Target, a polysaccharide biosynthesis/export family protein from Rhodospirillaceae: MTTRTIGALFLGLALAACSYLPSAPAPAQTDAGTAGRSAPVDSHQPSAVPGSSYFLAPGDVLQISVWGEEKLDLEVLVLPSSQISFPLVGELSTRGKTPDTLRDEIRDRLKVYIPNAEVTVSVKAPLGHAYHVVGQVNKPGEIVNSRNITVMQALSIAGGVTPFADEGGIIVLRRTSDGEVSFPFPYKDVIRGRSLDQDIVLKPGDVIVVPTAGLLF

Starting minibinder: DDEDFFSYVLSLANEFLSKYPSPELRKLFSSFFQNYRRNRPSYPKKSKPVAEKQFFQHFEAMREVIERYLRKLEEERRRRRRRRRRRR

Predicted starting complex, target first:
Amino acid sequence: MTTRTIGALFLGLALAACSYLPSAPAPAQTDAGTAGRSAPVDSHQPSAVPGSSYFLAPGDVLQISVWGEEKLDLEVLVLPSSQISFPLVGELSTRGKTPDTLRDEIRDRLKVYIPNAEVTVSVKAPLGHAYHVVGQVNKPGEIVNSRNITVMQALSIAGGVTPFADEGGIIVLRRTSDGEVSFPFPYKDVIRGRSLDQDIVLKPGDVIVVPTAGLLF
Amino acid sequence: DDEDFFSYVLSLANEFLSKYPSPELRKLFSSFFQNYRRNRPSYPKKSKPVAEKQFFQHFEAMREVIERYLRKLEEERRRRRRRRRRRR
């Protein structure tokens, strides 16, 4: 099935406008008619996936509960090392694991103290998979993605910049152990295929800021 | 501050280990404290109070579950001793 994205794509020409930039829903910019309604946050979506395709990531906040054990109903952070710590169990790696496989591993390790442990693992806050885009984009808000994405990919998911955007002032804010740092993003160059090394891969928690242009003089 | 909080929880762990001497439990709690110290630089400063609260909650859960487990083991040993005496 060829995609719907079509042969016209290879006509590229139109491309100018749309290559992969999110030109967006040019038709009706906001299209309030719909989809994007005003609530880009369906905040429970990522945590509702049972399973098989949601891999735990550093920054995720989990809720791990053991039936009948009120003190073992805990919020647990996936550390930058991709590890979690849970009472009696100790450190567990989350690398390559889903909530279900982590649950099974926790249950097995708890058997020493709780022979018939019934464990649940759920993602309370998928912050390990969240990026934020604010400012002059068509769909500002939180972006959740299970893959590493670049700045341009995040802008595309946000529906592209608006006509009011200061494309030269776009920055990425990243929190480090020493505080927040900012990285300028050369949007105009990258969209034209230049400076592609500056289309950096985002880290969870990054915020892309698209300022308003000084067109208002 | 960090030293006061850590010393306090450590003192509670030593008190528990004095009550229930066990190389296995000493190893378990030692690993628990080492893990916290190793990972503490990874917490953002704004998250430090939350991390300390969670660490203490984990410690309390460990202590409660372990103590219940040990009491069950001692109760079972008492039942076995009573059965063996009755069979004599």

Every structure and binding outcome described here is predicted by computation, not measured.

## Candidate 1: positions 38 and 62

Pairing Arg38His with Met62Phe in the binder is predicted to reduce affinity sharply relative to the starting design. Originally, Arg38 forms a salt bridge with target Glu91, and Met62 rests against target Pro87 and Leu88. Histidine is shorter and mostly uncharged, while phenylalanine is bulky and rigid. Either could be responsible, as the candidate yields no reliable bound structure.

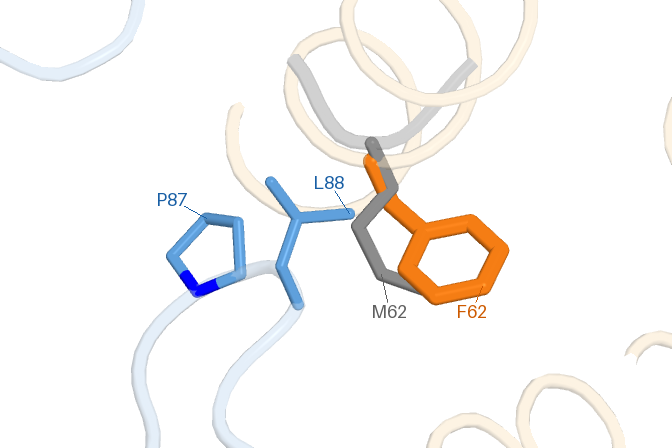
Met62Phe, overlaid on the earlier pose near Pro87 and Leu88, with the old side chain gray, the new one orange and target residues blue. Throughout, dashed lines are the polar contacts of just the one model drawn; only those that persist from model to model count as bonds in the text.

## Candidate 2: position 62

With Met62Tyr alone, the binder plausibly binds much worse, and the prediction again finds no dependable pose. The nonpolar patch at target Pro87 and Leu88 may suit a flexible methionine better than a stiff ring bearing a hydroxyl.

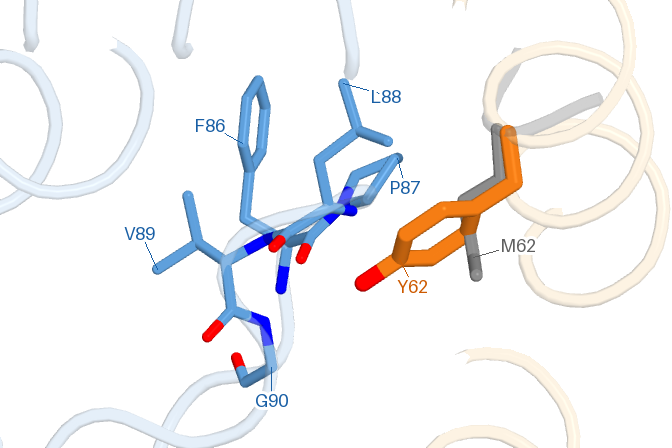
Met62Tyr, overlaid on the earlier pose beside target residues Phe86 to Gly90.

## Candidate 3: position 68

The model suggests that Arg68Lys, in the binder's third helix, leaves affinity higher than before. Both side chains form a salt bridge with target Glu69, so that contact does not explain the gain. Elsewhere, binder Leu28 now meets target Leu88, which may help. This candidate becomes the running best.

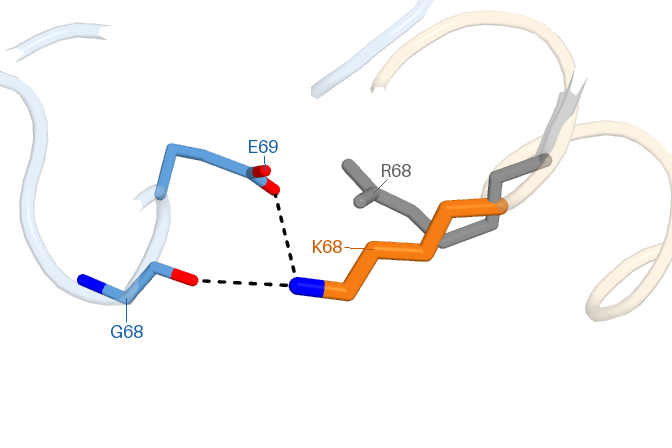
Arg68Lys with target Gly68 and Glu69.

## Candidate 4: positions 38 and 61

Arg38Met with Ala61Ser, compared with the running best, is predicted to reduce affinity greatly. Methionine cannot pair by charge with target Glu91, and serine adds a hydroxyl where alanine nestles against target Lys71 and Pro87. With no trustworthy pose, the effects cannot be separated.

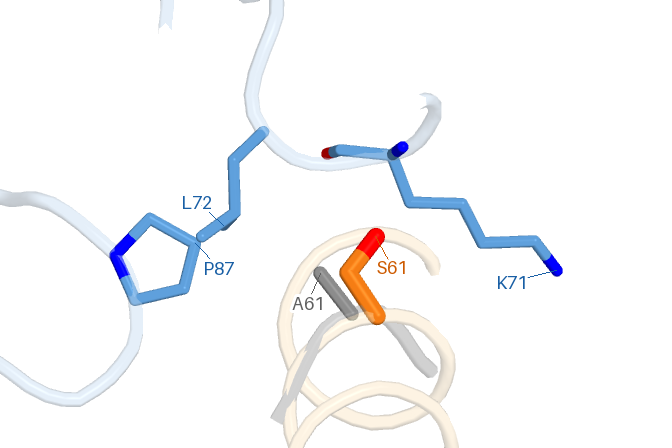
Ala61Ser, overlaid on the earlier pose near target Lys71, Leu72 and Pro87.

## Candidate 5: positions 25 and 58

With Leu25Ile and His58Phe in place, the modelled binder plausibly binds about the same. Phe58 extends histidine's contact with target Pro87 to Leu74, Ser85 and Phe86. However, the binder shifts, position 25 loses its faint touch on target Tyr113, and binder Glu64 loses a salt bridge to target Lys71. Gains and losses may cancel, and neither replacement is kept.

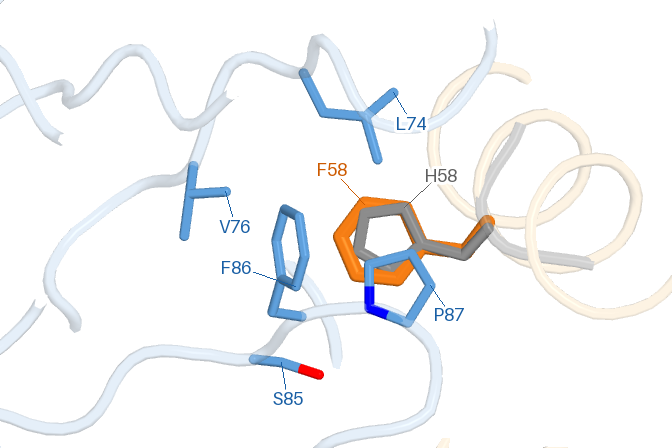
His58Phe near target Leu74, Val76, Ser85, Phe86 and Pro87, with the old binder overlaid on the new pose.

## Candidate 6: position 38

The model suggests that Arg38Lys leaves affinity roughly where it was. Lysine retains the salt bridge to target Glu91, so either long, positive side chain appears to serve. The running best keeps arginine.

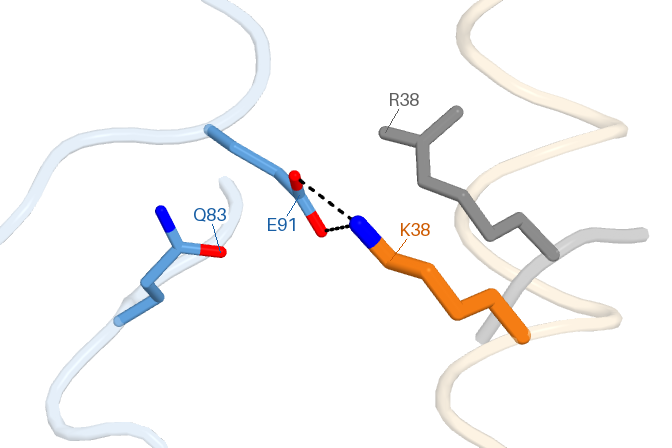
Arg38Lys with target Gln83 and Glu91.

## Candidate 7: positions 28, 35, 60 and 64

Together, Leu28Gln, Asn35Val, Glu60Leu and Glu64Asn are predicted to reduce affinity. Position 28 trades nonpolar contact with target Leu88 for a hydrogen bond to Tyr113, while Val35 still touches target Glu91. Both acidic residues near target Lys71 disappear, taking Glu64's salt bridge with them.

In the shifted pose, binder His58 gains a hydrogen bond to the target's Glu75 backbone, but binder Ala61 and Ile66 lose contact with target Pro87 and Tyr113, respectively. The new hydrogen bonds apparently fail to repay the losses.

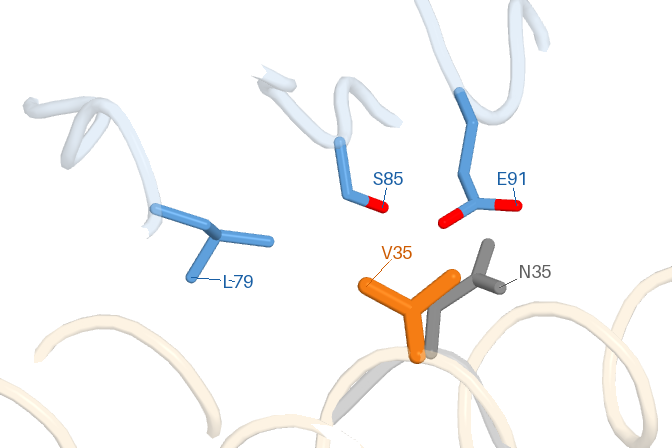
Asn35Val near target Leu79, Ser85 and Glu91, with the old binder overlaid on the new pose.

## Candidate 8: positions 5, 42, 54 and 58

Carrying Phe5Leu, Ser42Gln, Gln54Met and His58Gln, the binder plausibly binds better in the prediction. Where Ser42 has no lasting contact, the longer glutamine lies against target Leu79 and Pro80 and hydrogen-bonds to the side chain and backbone of Ser81. Gln58 bonds similarly to target Ser85 while keeping histidine's contact with Pro87. Met54 exchanges a glancing touch on target Glu75 for nonpolar packing against Val76, and Leu5 newly reaches target Ile6.

As the pose moves, binder Tyr43 settles against target Leu77 and Leu79, while binder Leu28, Met62 and Ile66 give up contacts with target Leu88, Pro87 and Tyr113, respectively. No single replacement can be credited, and all four enter the running best.

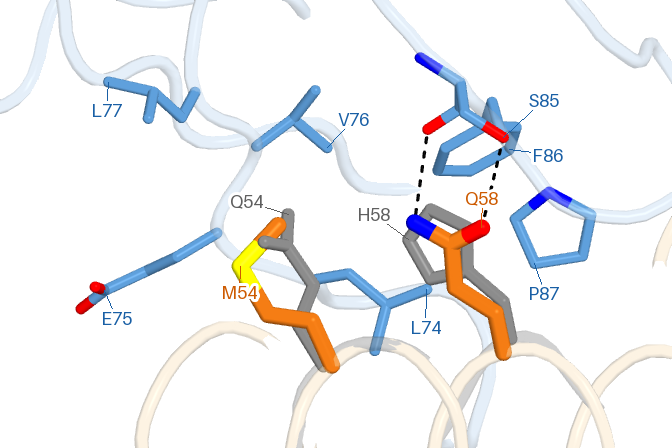
His58Gln and Gln54Met near target Leu74 to Leu77 and Ser85 to Pro87, with the old binder overlaid on the new pose.

## Candidate 9: positions 5, 42, 58 and 69

The model suggests that combining Leu5Lys, Gln42Lys, Gln58Arg and Tyr69Met leaves affinity far lower than before. Positive charges replace the neutral partners of target Ile6, Ser81 and Ser85, and the aromatic ring against target Tyr113 is removed. Unlike glutamine, lysine and arginine side chains cannot accept hydrogen bonds. No credible pose emerges, so the cause remains uncertain.

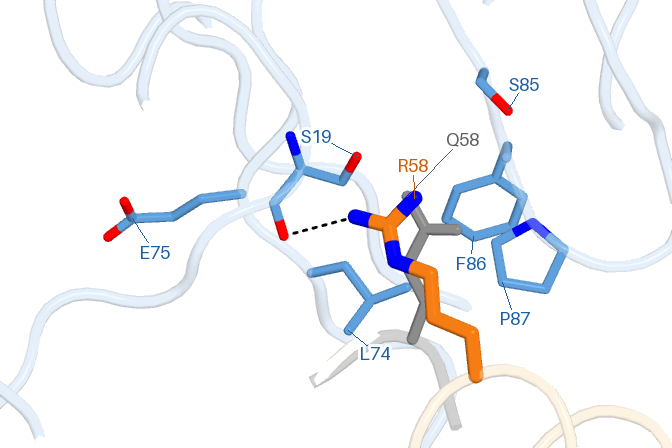
Gln58Arg with target Ser19, Leu74, Glu75, Ser85, Phe86 and Pro87.

## Candidate 10: positions 5, 46, 57 and 62

Leu5Thr, Lys46Met, Gln57Arg and Met62Phe are jointly predicted to reduce affinity steeply. Thr5 loses target Ile6, Arg57 loses a slight touch on target Leu74, and position 46 stays clear of the target. Phe62 contacts target Pro87 as well as Leu88, but the binder moves, breaking Gln58's hydrogen bond to the target's Ser85 side chain and Ala61's contact with Pro87. The ring may fit only at its neighbors' expense, though it is not tested alone.

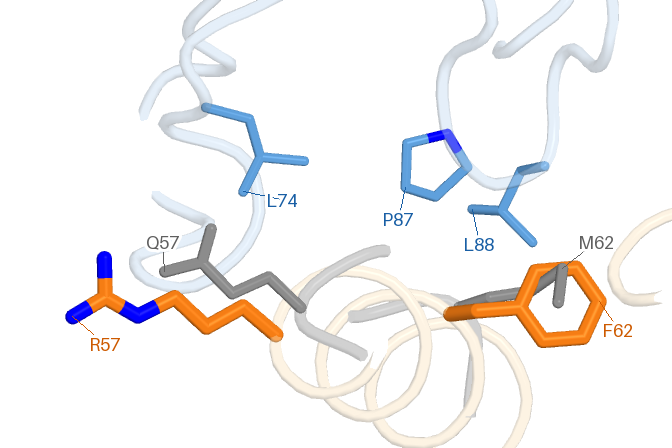
Met62Phe and Gln57Arg with target Leu74, Pro87 and Leu88.

## Candidate 11: positions 38 and 42

With Arg38Tyr and Gln42Val, the binder plausibly binds far worse, and its modelled placement is unreliable. Tyrosine lacks the charge for target Glu91, and valine's side chain cannot hydrogen-bond to target Ser81. Either loss could matter.

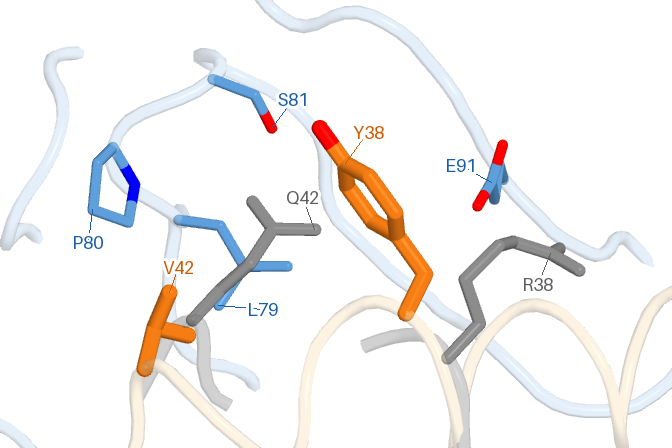
Gln42Val and Arg38Tyr with target Leu79, Pro80, Ser81 and Glu91.

## Candidate 12: position 43

The model suggests that Tyr43Gln leaves affinity much lower than before. From a binder loop, tyrosine covers target Leu77 and Leu79, whereas glutamine holds no stable contact and the pose changes. This lone replacement implies that the leucines need a broad, largely nonpolar partner.

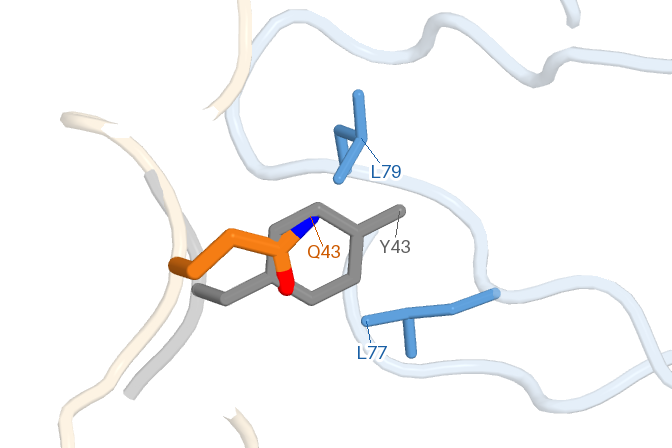
Tyr43Gln near target Leu77 and Leu79, with the old binder overlaid on the new pose.

## Candidate 13: position 38

Arg38Lys, now compared with the updated running best, is predicted to roughly preserve affinity. The salt bridge to target Glu91 persists. The pose shifts and binder Ile66 regains target Tyr113 without clear benefit, so arginine stays.

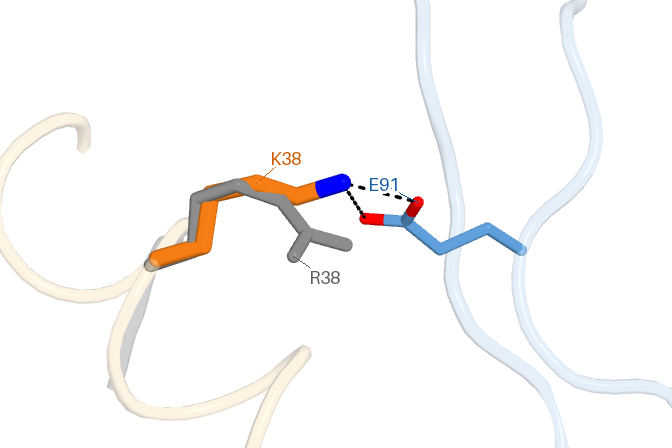
Arg38Lys with target Glu91.

## Candidate 14: positions 42 and 52

With Gln42Ser and Glu52Gln, the binder plausibly binds much worse in the model. In a shifted pose, serine touches target Pro80 but misses Leu79 and the hydrogen bonds to Ser81. Position 52 has no persistent target contact in either form, so the shortened side chain at 42 is the likelier cause.

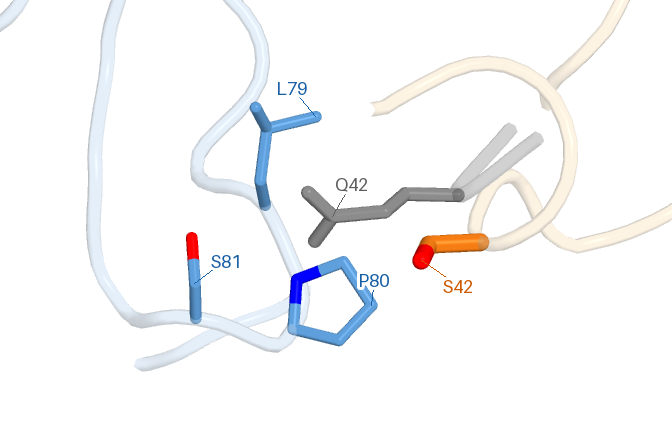
Gln42Ser with target Leu79, Pro80 and Ser81.

## Candidate 15: positions 50 and 72

The model suggests that Val50Phe with Lys72Arg leaves affinity higher than before. Neither original residue holds onto the target. The larger Phe50 lies against target Glu75, while Arg72 hydrogen-bonds to the backbone of target Tyr113. The pose adjusts, and binder Gln58 also meets target Phe86. Extending the interface at both ends of the third helix may explain the gain, and both replacements are kept.

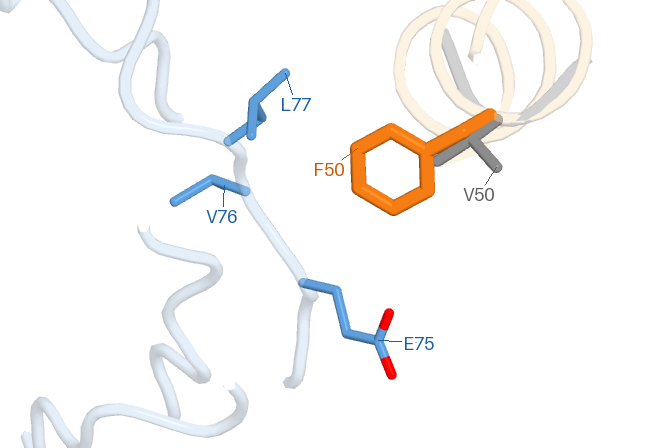
Val50Phe near target Glu75, Val76 and Leu77, with the old binder overlaid on the new pose.

## What the predictions favor

Candidate 15 is the overall best, with a confidently modelled interface and predicted binding far better than the start. It carries Phe5Leu, Ser42Gln, Val50Phe, Gln54Met, His58Gln, Arg68Lys and Lys72Arg.

Final sequence: DDEDLFSYVLSLANEFLSKYPSPELRKLFSSFFQNYRRNRPQYPKKSKPFAEKMFFQQFEAMREVIEKYLRRLEEERRRRRRRRRRRR

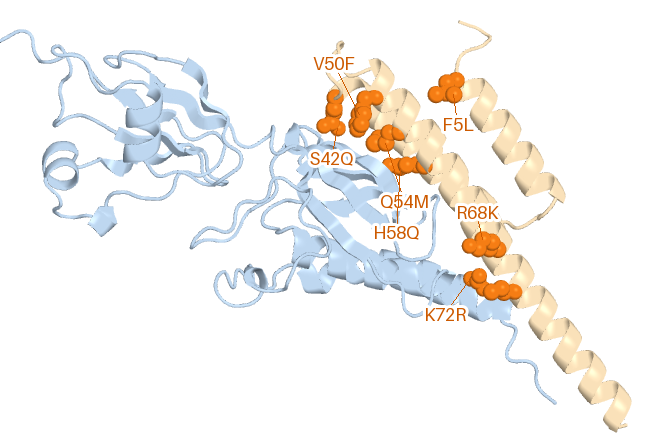
The final complex, with the target pale blue, the binder pale orange and side chains that differ from the start as orange spheres.

The predictions favor covering the target's nonpolar surface: binder Tyr43 on Leu77 and Leu79, Met54 on Val76, and a small Ala61 against Pro87. Binder Met62, Val65 and Ile66 surround target Leu88, while binder Phe50 and Tyr69 lay rings against target Glu75 and Tyr113.

Around this core, they favor polar side chains with enough reach: glutamines at binder positions 42 and 58 for target Ser81 and Ser85, Lys68 for target Glu69, and Arg72 for the target's Tyr113 backbone. Arginine or lysine appears safest at binder position 38, although in the final model Asn35 and Asn39 are the residues engaging target Glu91.

They disfavor tyrosine at 62 and glutamine at 43. Less certainly, because these replacements occur only in combinations, they also disfavor phenylalanine at 62, losing the positive charge at 38, and giving up either glutamine at 42 or 58.